The target is a MaoC-like domain-containing protein from Burkholderiales; the sequence used here may be just one domain of it.

Target sequence: MAEKNLLHPGSIMRIRRGPVSTTQLVKYAGASGDFNRIHFDQPFALGAGLKGVIAHGMLTMGFAASCLSEAVGPQVFLKQISARFLSPVWVGDIVDVTATVTEMTATGEALVELEARVGDTSVLRGKATAVLVAASVSAEPQEA

Starting design, a 76-residue minibinder: NDDKKVSFLTLFREFNDEFKRNKKKKKNGDEKSIEIDLKIPKHERKIFSKLLRNQGRFLDDKISPEEFEEIMEKVL

Structure prediction before any mutation:
Amino acid sequence: MAEKNLLHPGSIMRIRRGPVSTTQLVKYAGASGDFNRIHFDQPFALGAGLKGVIAHGMLTMGFAASCLSEAVGPQVFLKQISARFLSPVWVGDIVDVTATVTEMTATGEALVELEARVGDTSVLRGKATAVLVAASVSAEPQEA
Amino acid sequence: NDDKKVSFLTLFREFNDEFKRNKKKKKNGDEKSIEIDLKIPKHERKIFSKLLRNQGRFLDDKISPEEFEEIMEKVL
């Protein structure tokens, strides 16, 4: 079990998402209710000056945030997340997320810097405050 | 009261609406960017974090739409 606490200063966590597909964007639109045509209508996106349809911002932020839960486990929750969206994420893109814990507060909250990249291009930079809840320190195996 | 009737889809839409309300355009020299800052109320942190984790699995076909809905309903 990966129950060790990765939320300490200097910890680096990484995850890879994608390639982003048109099916994913349709699924996300349906689930989120965000039917902005730039996410699924190629002629519309091209007419708007984009090189193709693009992922929803919150979809990309979700990729970045999931880095924490995948590395640490389901007991990590977000108190706050901020992000600066630097470049669109297009269909076909592979998104590499790096999460770096920069500080632990006196109350046990982790300050985390997030970056998502597609190749050499930074597409998102963000910060999150993460907390561990309840069962993380007591979840020892019952059986030997 | 109606606090027990929050469905998974309603909650997802509410977070997405909050995201859109908090987007701000910024100009940094010649570059433009969109920024977001979301503070998650204590009573929504478990649900929000579960949503973000499982939406990725749903998008990657690691869980079905039905499994996603079931997982989220267990959180409430």

The site combines a strand running through target K79 to F85 with a helical surface that includes Y28, M58 and M61. The binder's second strand pairs with that strand, while its first two helices cover the neighbouring surface. All structures and binding outcomes here are computed, not measured.

In each round, a script makes substitutions in the incumbent, the best binder so far. Substituted residues are always the binder's, and the partners they touch are the target's.

## Round 1: Helix 1 and the strand

Binder N16 rests on target S32, K20 grazes D34, and S33 lies against R84. What does N16→D + K20→P + S33→D do?

Result: Computed binding goes down. D16 hydrogen-bonds to the target's G57 backbone but sits near the like-charged D34, and binder F19 loses target G57 and M58. Charge repulsion and a helix-straining proline are both plausible causes.

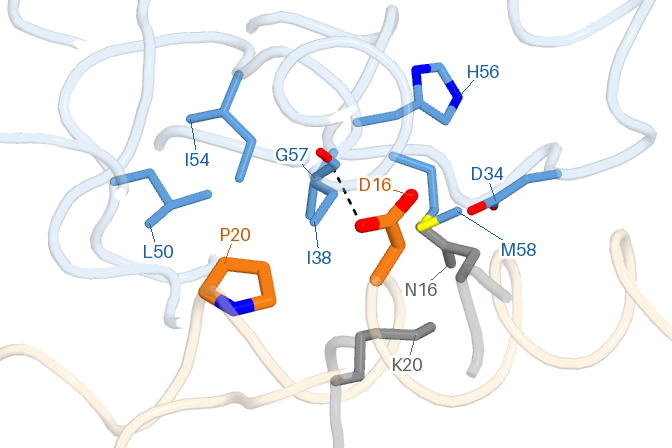
N16→D + K20→P near target D34 and G57, with the old binder laid onto the new pose (old side chains gray, new orange, target blue). Each close-up shows one of several predicted models, with close polar atoms joined by dashes; some don't hold up in repeat predictions, and the text doesn't count them.

## Round 2: The end of helix 2

Binder F58 lies against target K27, and L59 against Q24, Y28 and the target's own L59. How does F58→K + L59→W fare?

Result: The variant is far inferior by the score, with no reliable placement. Tryptophan may be too bulky here, or the new lysine may repel target K27.

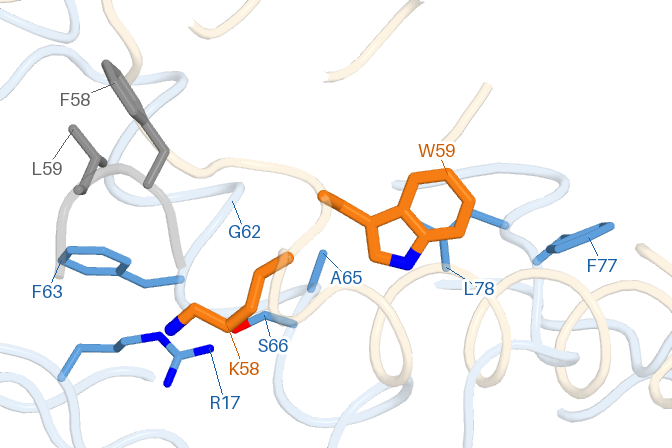
F58→K + L59→W laid onto the earlier pose, near target R17, G62 and F63.

## Round 3: The strand and helix 2

Binder D37 hydrogen-bonds to target Q80 and touches S82, while F48 only brushes M58, L78 and I81. What follows from D37→T + F48→M?

Result: The design is predicted to bind more weakly, and its position is uncertain. Shortening D37 might cost the Q80 bond, but no dependable contacts confirm this.

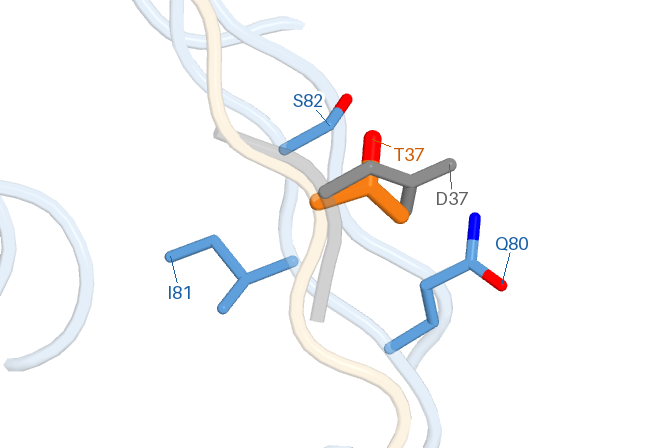
D37→T beside target Q80, I81 and S82.

## Round 4: Positions 38, 58 and 60

Binder L38 pairs with target I81 and nestles against it, F58 meets K27, and D60 hydrogen-bonds to Q24. What about L38→F + F58→R + D60→E?

Result: Computed binding drops sharply, leaving no trustworthy pose. Phenylalanine could crowd the strand pairing, and arginine, like lysine earlier, could put positive charge near target K27.

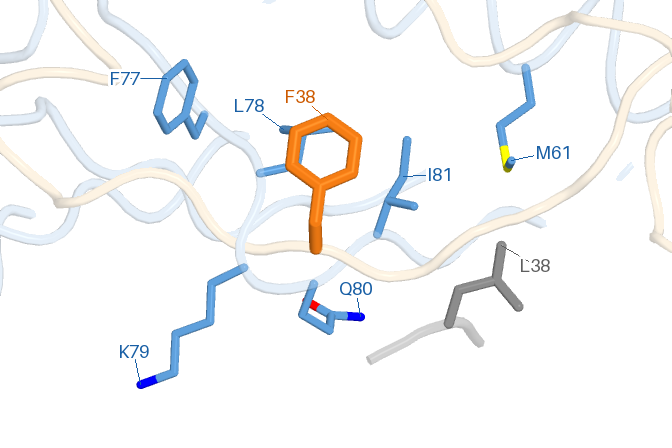
L38→F laid onto the earlier pose, near target M61, L78 and I81.

## Round 5: The strand and helix 3

Neither binder K32, in the strand, nor V75, in helix 3, steadily touches the target. Does K32→Y + V75→A matter?

Result: The variant is superior by the score and becomes the incumbent. Neither new residue makes steady contact, though binder F12 now reaches target M58. The contacts offer no direct explanation.

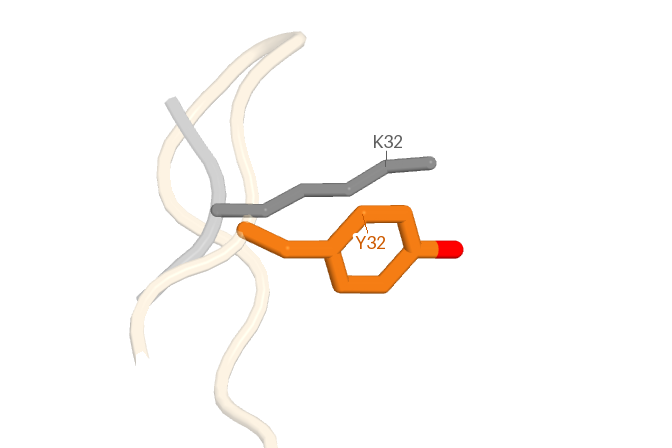
K32→Y, with no target residue close enough to draw.

## Round 6: Helix 2 and its loop

Binder N54 has no steady partner, Q55 touches target Y28 and hydrogen-bonds to the M58 backbone, and D61 forms a salt bridge with K27. What comes of N54→Y + Q55→F + D61→G?

Result: The modelled interface deteriorates. F55 lies against target Y28 and A31, while Y54 finds no partner. Both the hydrogen bond and the salt bridge disappear, probably outweighing the added packing.

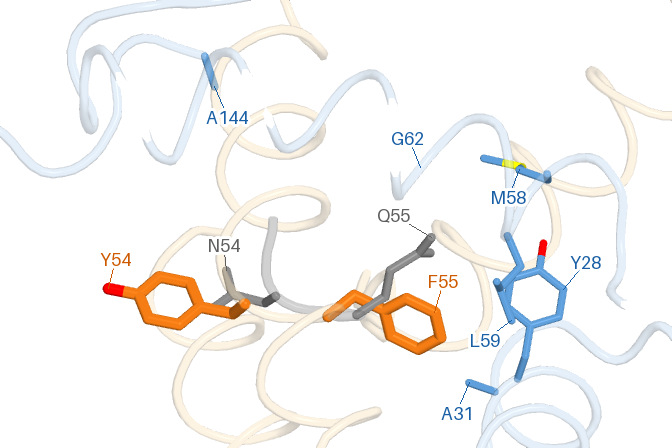
N54→Y + Q55→F near target Y28, A31 and M58.

## Round 7: Polar side chains

In the incumbent, K20 forms a salt bridge with target D34, R53 skims S69, and D60 hydrogen-bonds to Q24. How does K20→Q + R53→Q + D60→E compare?

Result: Computed binding goes up, and all three substitutions carry forward. Q20 hydrogen-bonds to target D34, Q53 settles against S69 and bonds to the V76 backbone, and the longer E60 forms a salt bridge with R17. Better-matched side-chain lengths may explain the gain, though no substitution can claim it alone.

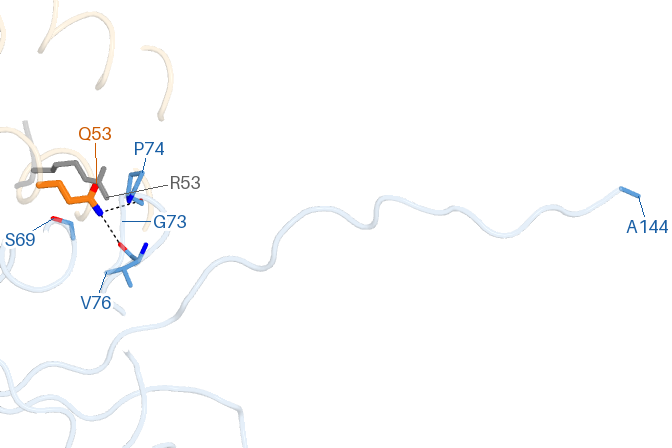
R53→Q near target S69, P74 and V76.

## Round 8: Along helix 2

Binder K50 and Q55 hydrogen-bond to the target backbone, at P74 and M58 respectively. What happens with K50→T + Q55→F?

Result: This variant is predicted to bind much more weakly. T50 has no steady contact, and F55 sits against target Y28, L59 and G62 without the hydrogen bond. Both rounds with F55 suggest that a ring is a poor trade for glutamine's amide, although neither isolates it.

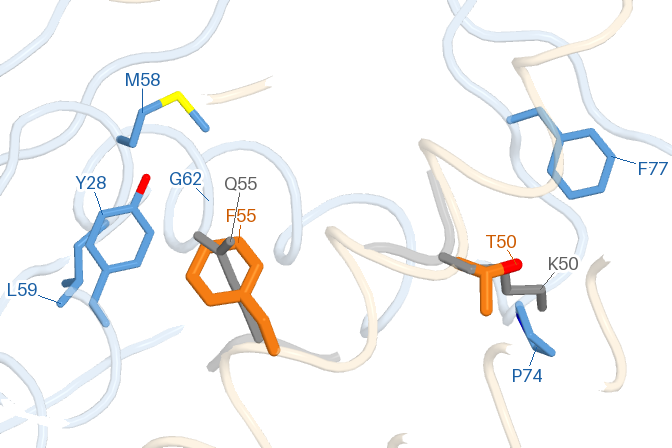
K50→T + Q55→F near target Y28, M58 and P74.

## Round 9: Positions 35 and 56

Binder E35 lies along target R84, and G56 in helix 2 hardly meets F63. What is the effect of E35→T + G56→P?

Result: It is inferior by the score. T35 retains little contact with target R84, while P56 presses against G62 and F63. Removing an acid beside the arginine may hurt, as may a proline inside the helix.

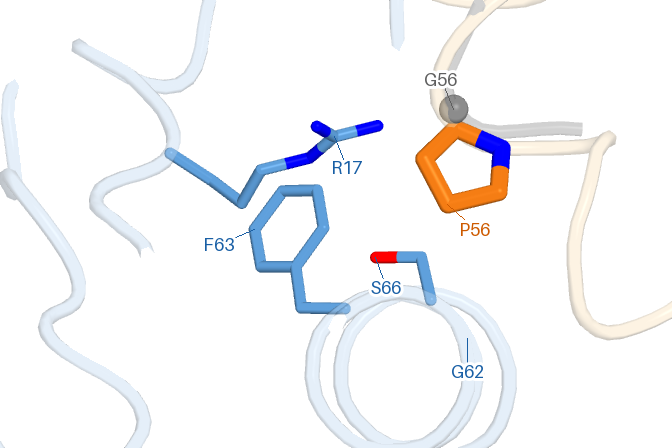
G56→P near target G62, F63 and S66.

## Round 10: Hydrophobic side chains

Binder L52 touches target G62 and A65, and binder L59 touches target Q24, K27, Y28 and L59. Where does L52→M + L59→V lead?

Result: The modelled interface improves, making this the incumbent. M52 reaches target M58 and L78, V59 keeps Q24, K27 and Y28, and binder Q55 gains a hydrogen bond to Y28. Flexible methionine may fit the hydrophobic patch better, with the smaller valine letting the helix settle.

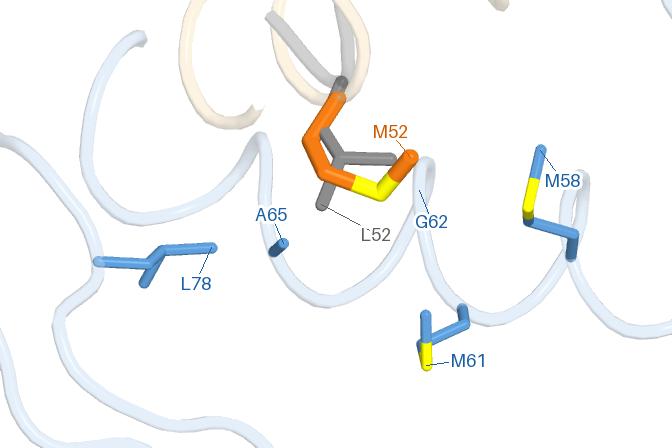
L52→M among target M58, M61 and L78.

## Round 11: Both interface helices

Binder L9 rests on target A31, F19 sits among G57, M58, M61 and F85, and L51 just reaches M58. How does L9→F + F19→L + L51→P perform?

Result: Computed binding falls steeply, and no pose is dependable. Leucine may underfill the F19 site, but proline could equally disrupt helix 2.

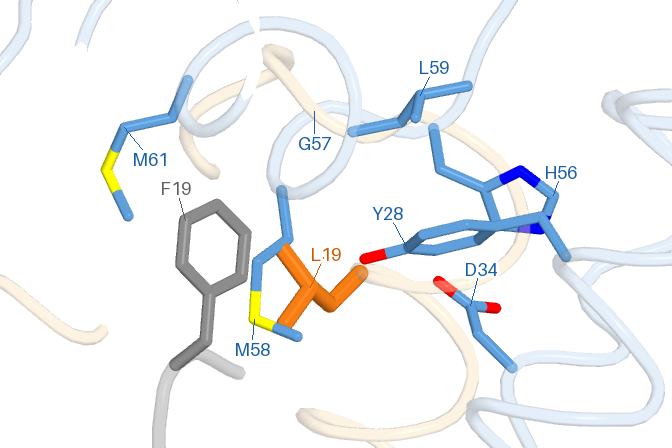
F19→L laid onto the earlier pose, near target G57, M58 and M61.

## Round 12: Positions 19, 33 and 46

Binder F19 occupies that largely hydrophobic site, S33 touches target R84, and K46 lies on F77. What does F19→E + S33→E + K46→R bring?

Result: The design is far inferior by the score. E33 forms a salt bridge with target R84 and R46 keeps F77, but E19 holds only M58. Replacing a well-packed ring with a charge is the likeliest cost.

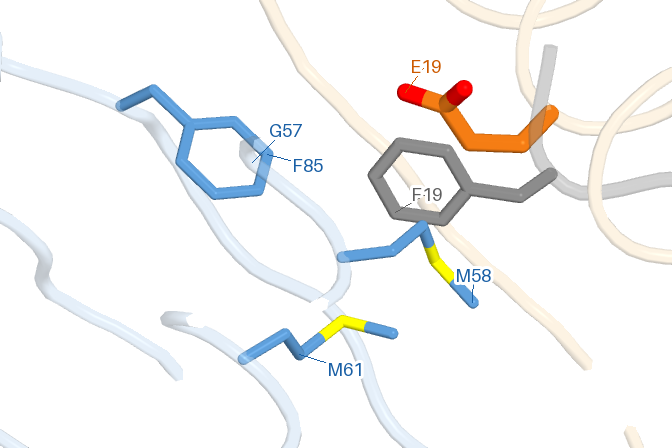
F19→E beside target G57, M58, M61 and F85.

## Round 13: Positions 19 and 56

Binder F19 reaches target M58, M61 and F85, whereas G56 only skirts R17, L59 and F63. What about F19→E + G56→P?

Result: The modelled interface deteriorates greatly. P56 again meets target G62 and F63, and E19 again keeps only M58. The proline came with a smaller drop in round 9, so suspicion falls mainly on glutamate.

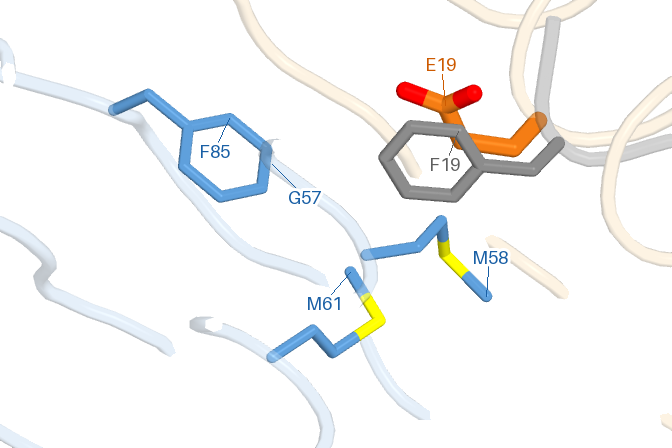
F19→E with target G57, M58, M61 and F85.

## Round 14: Changing side-chain sizes

Binder K39 lightly touches target K79 and Q80, G56 grazes R17, and V59 lies against Q24, K27 and Y28. How does K39→A + G56→Q + V59→G turn out?

Result: Computed binding goes down a long way. A39 remains peripheral and Q56 meets target R17, but G59 gives up nearly all of valine's packing. Glycine probably leaves a gap and may loosen the helix.

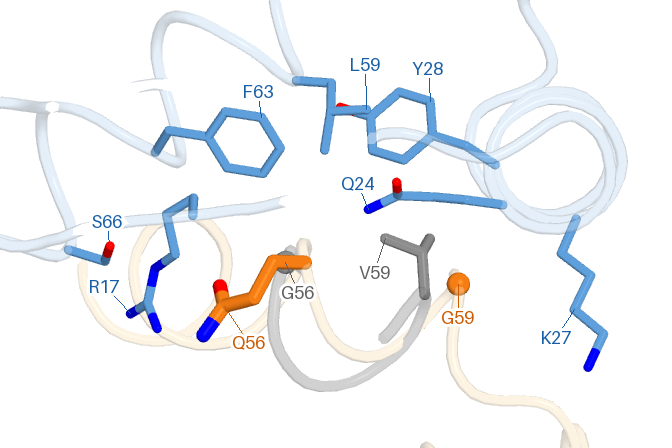
G56→Q + V59→G near target R17, Q24, K27 and Y28.

## Round 15: Positions 19, 49 and 60

Binder F19 covers the patch around target M61, S49 touches F77 and hydrogen-bonds to the L78 backbone, and E60 pairs with R17. What follows from F19→D + S49→A + E60→D?

Result: Much weaker binding is predicted, with no convincing placement. Aspartate likely suits the hydrophobic patch poorly, alanine lacks serine's hydroxyl, and D60 may fall short of target R17.

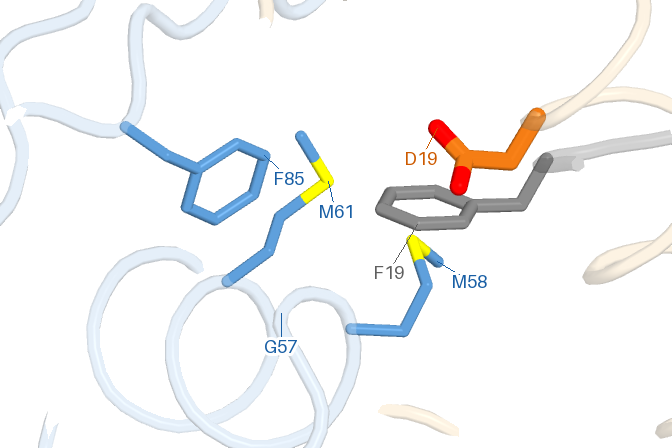
F19→D near target G57, M58, M61 and F85.

## Round 16: Helix 1 and the loop

Binder F12 spans target Y28, A31, S32 and M58, R13 hydrogen-bonds to the G30 backbone, and D61 pairs with K27. What does F12→V + R13→H + D61→K do?

Result: The variant is greatly inferior by the score. V12 keeps only target S32, H13 loses the hydrogen bond, and K61 replaces a salt bridge with a like charge. Each plausibly contributes.

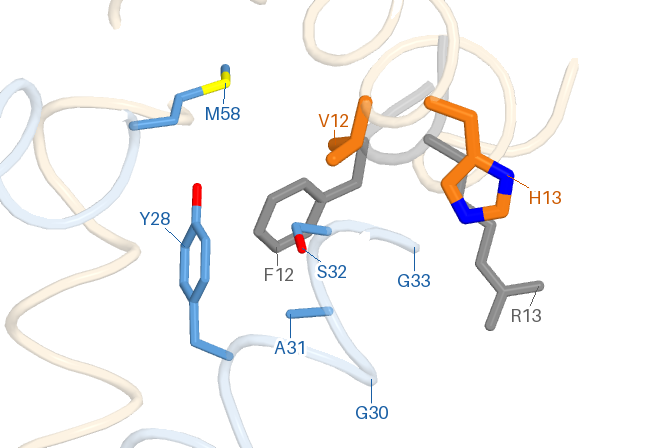
F12→V + R13→H near target Y28, G30 and S32.

## Round 17: Positions 38, 46 and 59

Binder L38 pairs with target I81, K46 rests on F77, and V59 meets Q24, K27 and Y28. How does L38→N + K46→I + V59→I fare?

Result: Computed binding goes down heavily, and the binder shifts. Both isoleucines keep their predecessors' partners, but N38 loses target I81, and binder D30 replaces I34 opposite F85. Losing leucine's hydrophobic grip probably lets the strand slip.

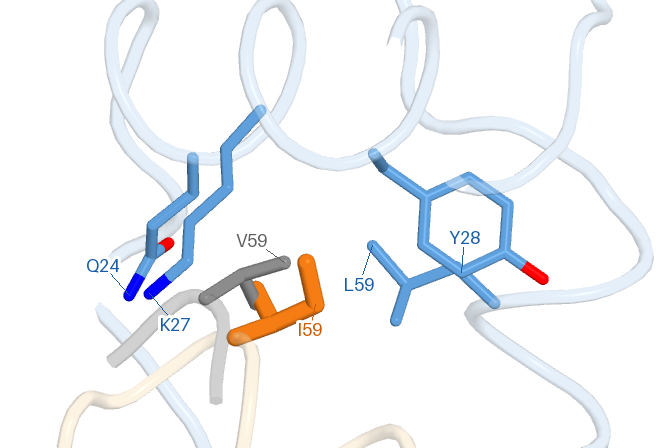
V59→I beside target Q24, K27, Y28 and L59.

## What the target wants

The best design comes from round 10 and carries K20→Q + K32→Y + L52→M + R53→Q + L59→V + D60→E + V75→A. It has a confidently modelled interface and is far superior to the start by the score.

Final sequence: NDDKKVSFLTLFREFNDEFQRNKKKKKNGDEYSIEIDLKIPKHERKIFSKLMQNQGRFVEDKISPEEFEEIMEKAL

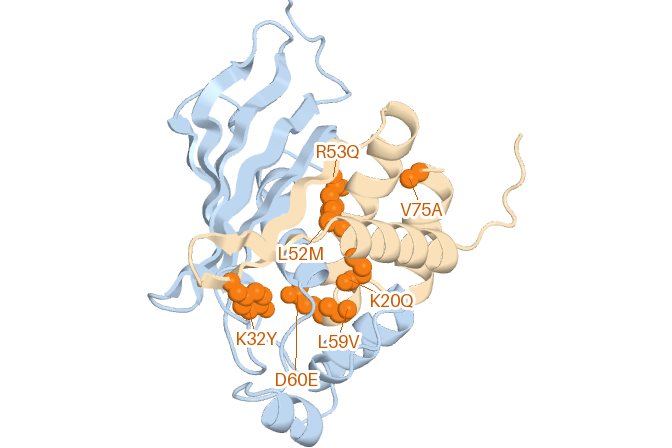
The final complex, with the target pale blue, the binder pale orange and the changed side chains as orange spheres.

Because substitutions always came in groups, individual preferences are inferences. The predictions favor a binder strand whose I34, I36, L38 and I40 pair with target F85, A83, I81 and K79, with leucine retained at 38. They favor aromatic rings at binder 12 and 19, methionine at 52 against target M58 and L78, and a compact hydrophobic residue at 59.

Around that core, they favor hydrogen-bonding side chains at binder 13, 20, 37, 49, 50, 53 and 55, with acids at 60 and 61 facing target R17 and K27. The predictions argue against charge at binder 19, a basic residue at 58 or 61, tryptophan or glycine at 59, and proline within the interface helices.